The target is Thioredoxin domain-containing protein 17 from Rhabditomorpha.

Target sequence: MREVIVEGYDAIRKELTSLSGQVFVLFTGSKVDGKSWCPDCVAAEPVIDSILHGNEGKSLDATFVTCYVGAREYWKDPACPFRTDKDFKLTCVPTLIEVGKKHKRLLDSQAKNASLVKDFFFEDN

Starting nanobody, numbered sequentially along the chain: QLQLVESGGGLVQAGGSMRLSCAASRNIDDLLVGWHRQAPGKQRELVAKIYGDLIEYADSVKGRFTISRDNTKNTVYLQMNSLKVEDTAVYYCAASEGFMRDPYWGQGTQVTVSS

Here is the predicted structure of the unmutated complex.
Amino acid sequence: MREVIVEGYDAIRKELTSLSGQVFVLFTGSKVDGKSWCPDCVAAEPVIDSILHGNEGKSLDATFVTCYVGAREYWKDPACPFRTDKDFKLTCVPTLIEVGKKHKRLLDSQAKNASLVKDFFFEDN
Amino acid sequence: QLQLVESGGGLVQAGGSMRLSCAASRNIDDLLVGWHRQAPGKQRELVAKIYGDLIEYADSVKGRFTISRDNTKNTVYLQMNSLKVEDTAVYYCAASEGFMRDPYWGQGTQVTVSS
């Protein structure tokens, strides 16, 4: 997969507007000095990274976007645009979505389950 | 449901200009609308998208093509200037209710740029 990194709500909307084909987005807590404020995001990172860089992940003709949602205080605000956006409607981080598939999401602890992440990327449905 | 009808295609000389129109069957204010193109033997590629105040272009058309909309006519336009032979393709309009929804597609309009 091609890999892209963006930070913030405006950046992810701009990036998704410019992309075509199969697109996945991981919404994750932003890092300060290389450290994420989100323990579940930290736990999910090595699982997702291992699958992305495995043989199947490298060969998949798709784009994988990492979206940093911002600092903890920004994310916790109920008015956070990631939570209120009609498409994203995020309730937690990490959250993995596929663009164009309204009901295809992996939430929170699901994103650290290797079997669920593999199925998410590689199953047709 | 949403129906899209493209028009404005045809034959034009290189360096010329052409405007494509995509007429929608309903209001398009809050829709993600884009132009795609497919040249013979190639995959369909994104040309331009508009979503609210967001406008994005493929690198190959930046500075030459302009996407715009007229909400009173439920129509999205693609103004194509400085046309090149490599711009020859069938141009498709696509619209969706957002990033999480499948797009509706028009039937396409042929653009042919002669040298």

All structures and mutation effects here are computed predictions, not measurements.

Problem 1. In the binder's CDR2, Lys49 lies against target Thr17 and hydrogen-bonds to the Leu19 backbone, while Glu56 rests on target Lys14, Thr17 and Ser18. Leu32 in CDR1 makes no steady contact. How does Leu32→His + Lys49→Thr + Glu56→Tyr fare?

Solution. The variant is computed to be unfavorable, so the starting nanobody remains the working design. No reliable binding pose emerges, and no single mutation can be blamed.

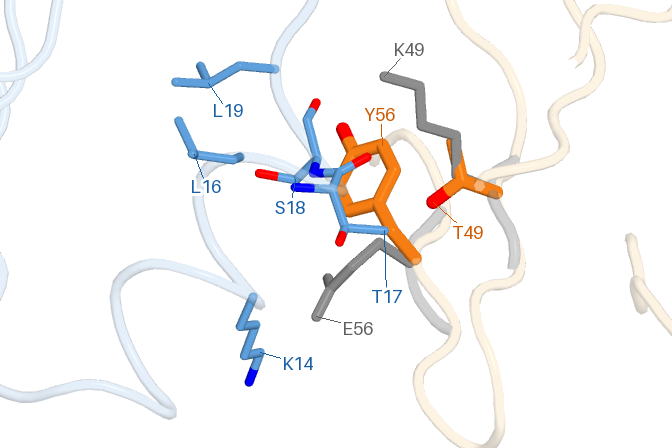
Glu56→Tyr + Lys49→Thr overlaid on the starting pose, with old side chains gray, new ones orange and target Lys14, Thr17, Ser18 and Leu19 blue. These views use one predicted model apiece and draw its polar contacts as dashes; the description keeps to bonds found in a majority of the models.

Problem 2. Binder Lys49 and Glu56 flank target Thr17, and Asp102 in CDR3 grazes target Gly100. What does Lys49→Thr + Glu56→Asn + Asp102→Pro do?

Solution. It is computed to be favorable and becomes the working design. Thr49 hydrogen-bonds to the target Thr17 backbone, Asn56 meets target Thr17 and Ser18, and Pro102 stays peripheral. Binder Leu54 and Phe99 now also reach Thr17, so shorter side chains may let this target helix settle closer.

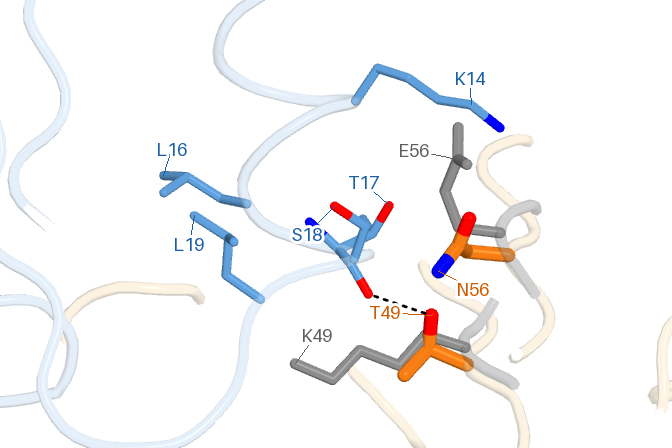
Glu56→Asn + Lys49→Thr beside target Lys14, Thr17, Ser18 and Leu19.

Problem 3. In CDR3, Gly98 brushes target Asp87. Binder Phe99 nestles among target Arg13, Leu16, Thr17, Asp87 and Phe88, its backbone hydrogen-bonding to Asp87 and Gly100. What follows from Gly98→Asp + Phe99→Tyr?

Solution. The pair is computed to be strongly unfavorable, leaving the binder's placement uncertain. Asp98 may repel target Asp87, or the tyrosine hydroxyl may fit poorly in a partly nonpolar site.

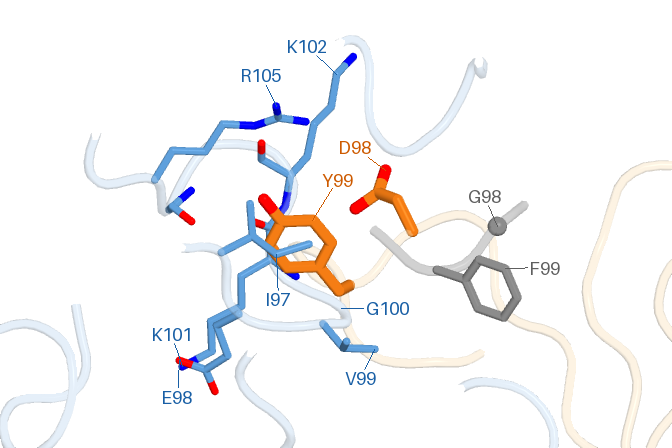
Phe99→Tyr + Gly98→Asp overlaid on the earlier pose, with target Ile97 through Lys102.

Problem 4. Tyr51 in CDR2 hydrogen-bonds to target Asp87. What is the effect of Tyr51→Phe?

Solution. This mutation is computed to be highly unfavorable, with no dependable pose. Only the hydroxyl is removed, which suggests that its bond to the target carboxylate matters greatly.

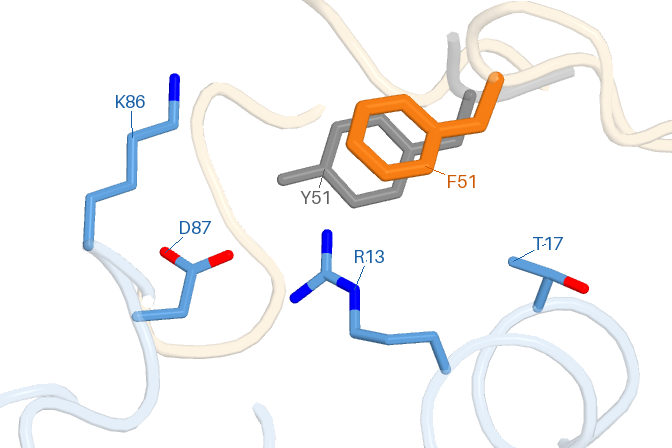
Tyr51→Phe near target Lys86 and Asp87.

Problem 5. Binder Thr49 bonds to the target Thr17 backbone. Met100 in CDR3 contacts target Asp87, Ile97 and Lys102 and pairs its backbone with that of Lys101 and Lys102. How does Thr49→Asn + Met100→Trp compare?

Solution. It is computed to be much less favorable, and no convincing complex forms. A rigid indole may not fit where flexible methionine does, though Asn49 could also be responsible.

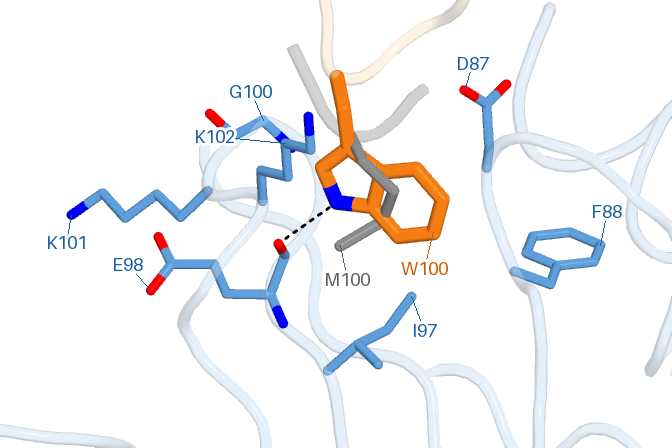
Met100→Trp among target Asp87, Ile97, Lys101 and Lys102.

Problem 6. Binder Asn56 touches target Thr17 and Ser18, and Arg101 in CDR3 lies against target Lys102. What about Asn56→Ser + Arg101→Asn?

Solution. Computed to be strongly favorable, this variant becomes the working design. Ser56 keeps those contacts and adds a hydrogen bond to target Thr17, while Asn101 only skims target Gly100 and Lys102. Binder Leu46, in the framework, gains packing against target Ser18, as does Thr49 against target Thr17. Both a closer fit and relief of repulsion between positive charges plausibly contribute.

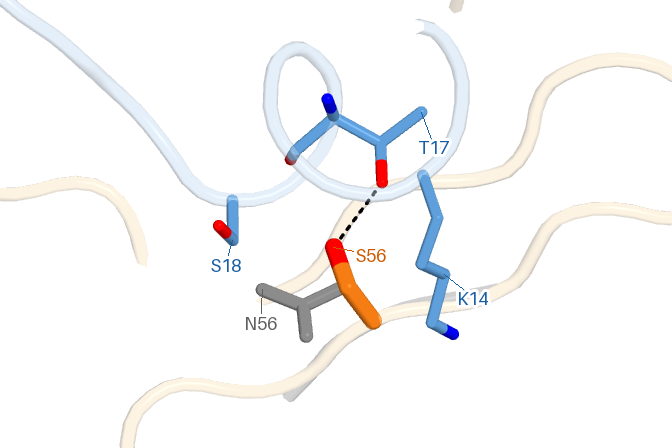
Asn56→Ser beside target Lys14, Thr17 and Ser18.

Problem 7. Binder Tyr51 now hydrogen-bonds to target Lys86 and Asp87, the binder's Ile55 backbone bonds to target Lys14, and Phe99 sits by target Leu16 and Phe88. How does Tyr51→Arg + Ile55→Tyr + Phe99→Glu fare?

Solution. Together they are computed to be very unfavorable, and the pose becomes unreliable. Losing the Tyr51 hydroxyl and putting a charge beside nonpolar target residues are both likely costs.

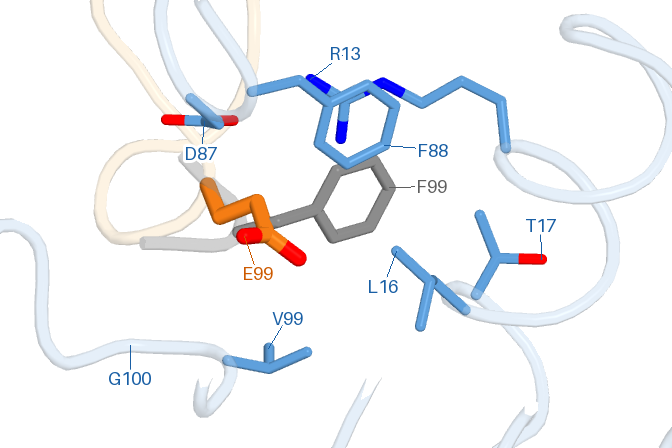
Phe99→Glu amid target Arg13, Leu16, Asp87 and Phe88.

Problem 8. Binder Phe99 bridges the target's Arg13 helix and Asp87 loop. What does Phe99→Thr do alone?

Solution. The change is computed to be strongly unfavorable, with no credible pose. Threonine is probably too short to replace the ring's packing.

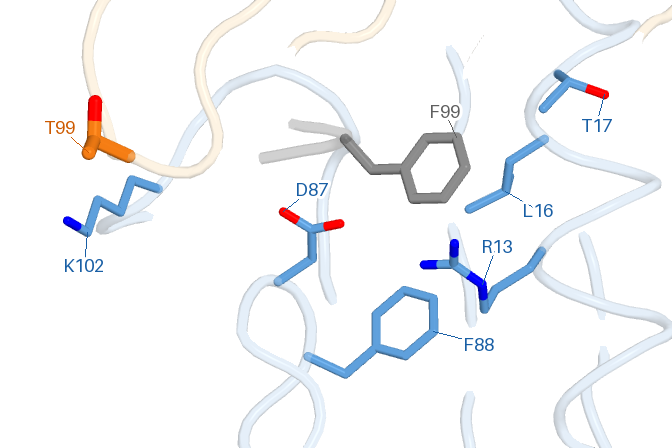
Phe99→Thr overlaid on the earlier pose near target Arg13, Leu16 and Phe88.

Problem 9. The same binder ring contacts target Leu16 and Phe88. What happens with Phe99→His?

Solution. Histidine is computed to be far less favorable, and the binder cannot be placed reliably. Aromaticity seems insufficient when the ring is smaller and more polar.

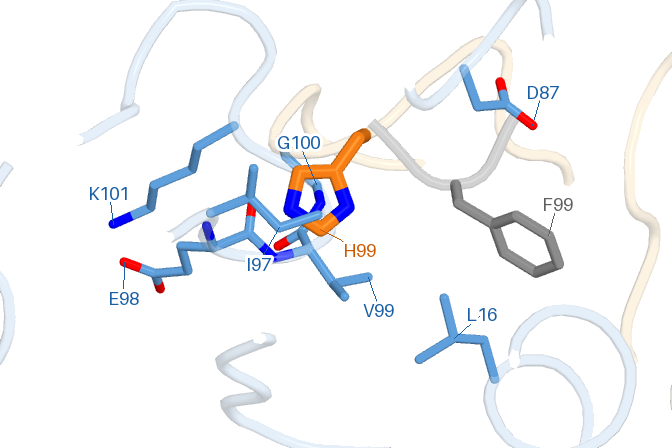
Phe99→His overlaid on the earlier pose near target Leu16, Asp87 and Gly100.

Problem 10. Binder Ser56 hydrogen-bonds to target Thr17 and touches Ser18. How does Ser56→Asp compare?

Solution. It is computed to be highly unfavorable and yields no settled pose. A short carboxylate may lose water against these neutral residues without gaining a compensating partner.

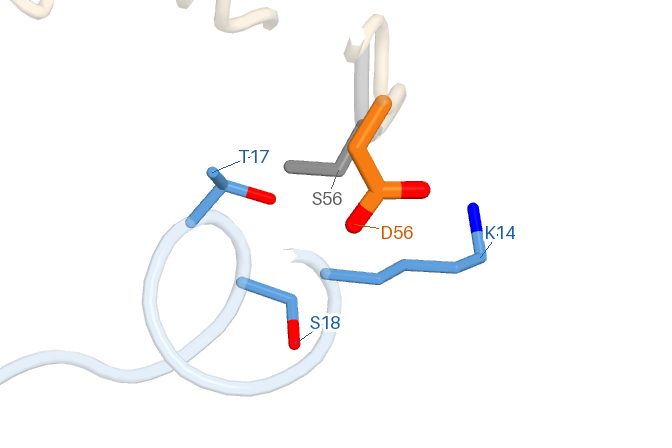
Ser56→Asp beside target Lys14, Thr17 and Ser18.

Problem 11. Binder Thr49 and Ser56 both hydrogen-bond to target Thr17, and the backbone of Glu97 in CDR3 bonds to target Lys86. What results from Thr49→Asp + Ser56→Gly + Glu97→Tyr?

Solution. The combination is computed to be very unfavorable, without a trustworthy pose. Removing the hydroxyls around target Thr17 is a plausible cause, but the role of Tyr97 cannot be separated.

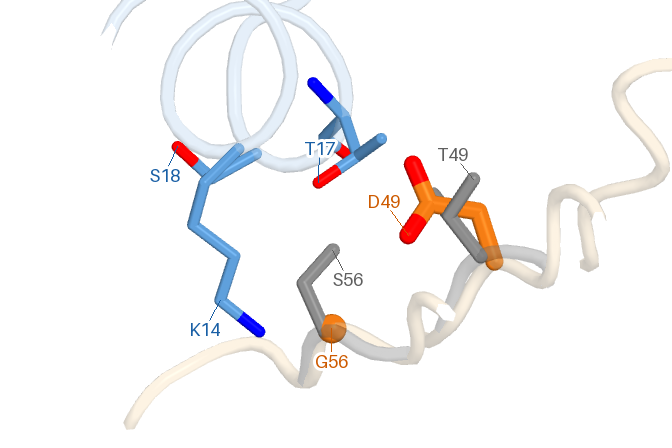
Ser56→Gly + Thr49→Asp overlaid on the earlier pose by target Lys14, Thr17 and Ser18.

Problem 12. Binder Ser56, Phe99 and Met100 have contacts that include target Thr17, Phe88 and Ile97, respectively. What about Ser56→Asp + Phe99→Tyr + Met100→Ile?

Solution. This variant is computed to be strongly unfavorable, and its placement is unclear. Asp56 was already costly alone, so little can be inferred about the other mutations.

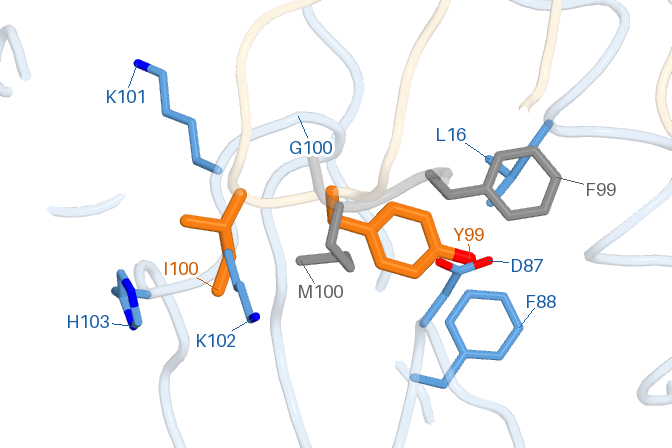
Phe99→Tyr + Met100→Ile overlaid on the earlier pose near target Leu16, Asp87, Phe88 and Lys102.

Problem 13. Binder Ser56 lies on target Thr17 and Ser18, hydrogen-bonding to the former. What does Ser56→Phe do?

Solution. Phenylalanine is computed to be favorable and joins the working design. It covers the same target residues, although the serine's hydrogen bond disappears, as does the bond from the binder's Ile55 backbone to target Lys14. Broad, uncharged packing apparently outweighs these losses.

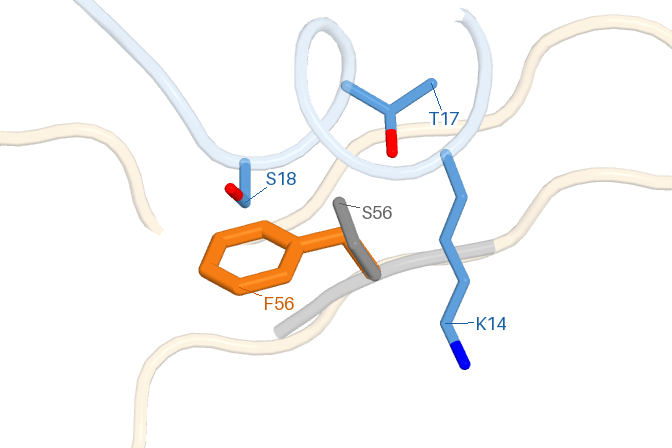
Ser56→Phe beside target Lys14, Thr17 and Ser18.

Problem 14. The backbone of Asp30 in CDR1 bonds to target Lys86. Binder Phe56 covers target Thr17 and Ser18, and binder Phe99 reaches from target Arg13 to Phe88. How does Asp30→Gln + Phe56→Met + Phe99→Trp fare?

Solution. The set is computed to be highly unfavorable. Gln30 only grazes target Lys86, and Met56 trades target Ser18 for Lys14. Trp99 loses contact with target Arg13 and the backbone bond to Asp87. Binder Tyr51 gains a bond to target Lys86 but stops packing against Asp87. The larger ring may distort the site, though any of the mutations could contribute.

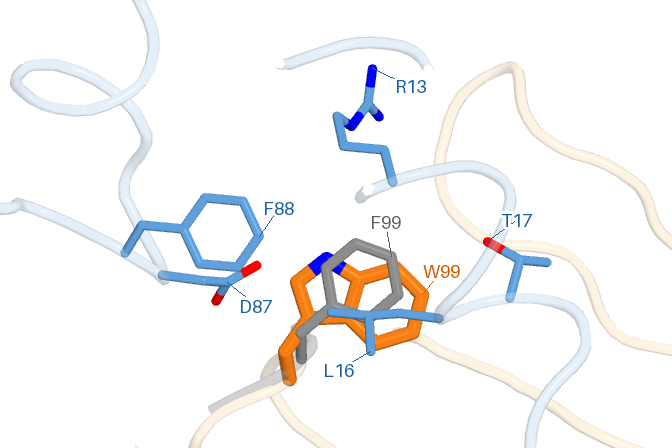
Phe99→Trp among target Arg13, Leu16, Thr17, Asp87 and Phe88.

Problem 15. Binder Gly98 lightly touches target Asp87, Phe99 rests against target Leu16 and Phe88, and Asn101 skims target Gly100 and Lys102. What follows from Gly98→Ala + Phe99→Gly + Asn101→Arg?

Solution. These mutations are computed to be very unfavorable, with no clear pose. Deleting the ring probably leaves a cavity, and Arg101 may restore repulsion with target Lys102.

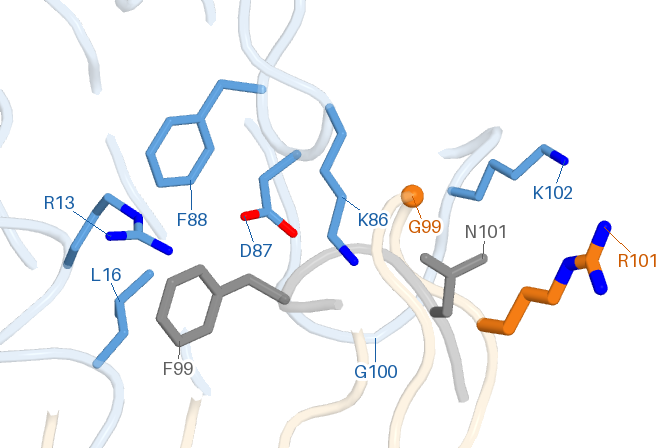
Phe99→Gly + Asn101→Arg overlaid on the earlier pose near target Leu16, Phe88 and Lys102.

Problem 16. Binder Asp30 bonds through its backbone to target Lys86, and Leu54 in CDR2 leans on target Arg13 and Thr17. How does Asp30→Ala + Leu54→Asn compare?

Solution. The pair is computed to be unfavorable. Ala30 preserves the backbone bond, whereas Asn54 keeps target Thr17 but loses Arg13. Reduced nonpolar packing is a likely cause, although removing a negative charge near target Lys86 may also matter.

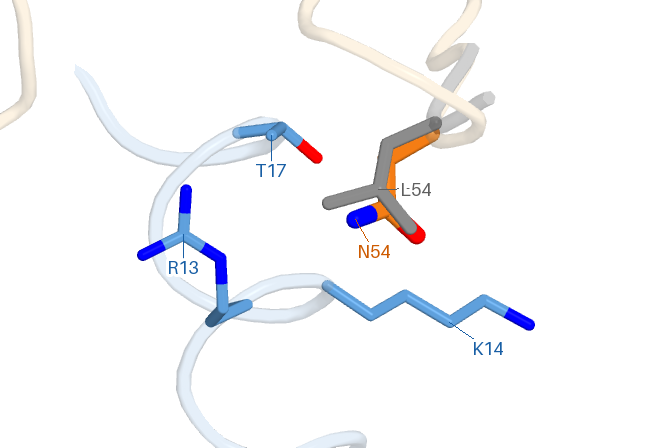
Leu54→Asn beside target Arg13, Lys14 and Thr17.

Problem 17. Binder Leu54 meets target Arg13 and Thr17, while Met100 lies along target Asp87, Ile97 and Lys102. What happens with Leu54→Trp + Met100→Val?

Solution. The result is computed to be strongly unfavorable, and no reliable complex is predicted. Tryptophan may crowd the helix, or short, branched valine may lack methionine's reach.

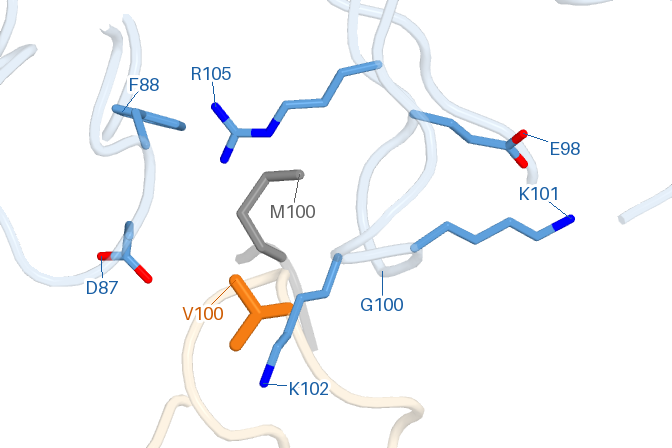
Met100→Val overlaid on the earlier pose near target Asp87, Lys101 and Lys102.

Problem 18. Binder Gly98 makes only glancing contact with target Asp87. What is the effect of Gly98→Arg?

Solution. Arginine is computed to be highly unfavorable, leaving the pose undetermined. The contacts do not explain this; the loop may need glycine's flexibility or small size.

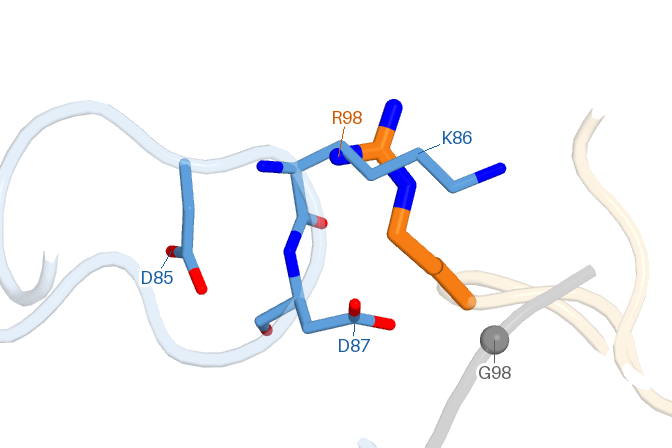
Gly98→Arg overlaid on the earlier pose by target Asp85, Lys86 and Asp87.

The best design is the working design from Problem 13, computed to be far more favorable than the start. It carries Lys49→Thr + Glu56→Phe + Arg101→Asn + Asp102→Pro.

Final sequence: QLQLVESGGGLVQAGGSMRLSCAASRNIDDLLVGWHRQAPGKQRELVATIYGDLIFYADSVKGRFTISRDNTKNTVYLQMNSLKVEDTAVYYCAASEGFMNPPYWGQGTQVTVSS

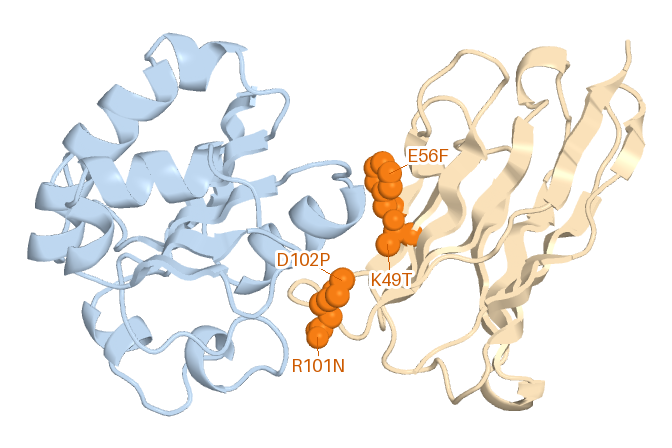
The final complex, with the target pale blue, the binder pale orange and side chains that differ from the start as orange spheres.

The predictions favor a binder whose CDR3 seats Phe99 between the target's Arg13 helix and Asp87 loop. Every variant replacing that ring fares much worse, with threonine and histidine each sufficient alone. They also favor keeping its neighbor Gly98, and probably Met100, whose backbone pairs with target Lys101 and Lys102, although Met100 is only ever changed alongside other residues. In CDR2, Tyr51 appears to need its hydroxyl for target Asp87.

Around target Thr17 and Ser18, the favored binder side chains are uncharged: a small hydrogen-bonding Thr49, nonpolar Leu54, and phenylalanine ahead of serine at 56. Aspartate at 56 is best avoided. So, on less direct evidence, is a positive charge at binder position 101, which faces target Lys102.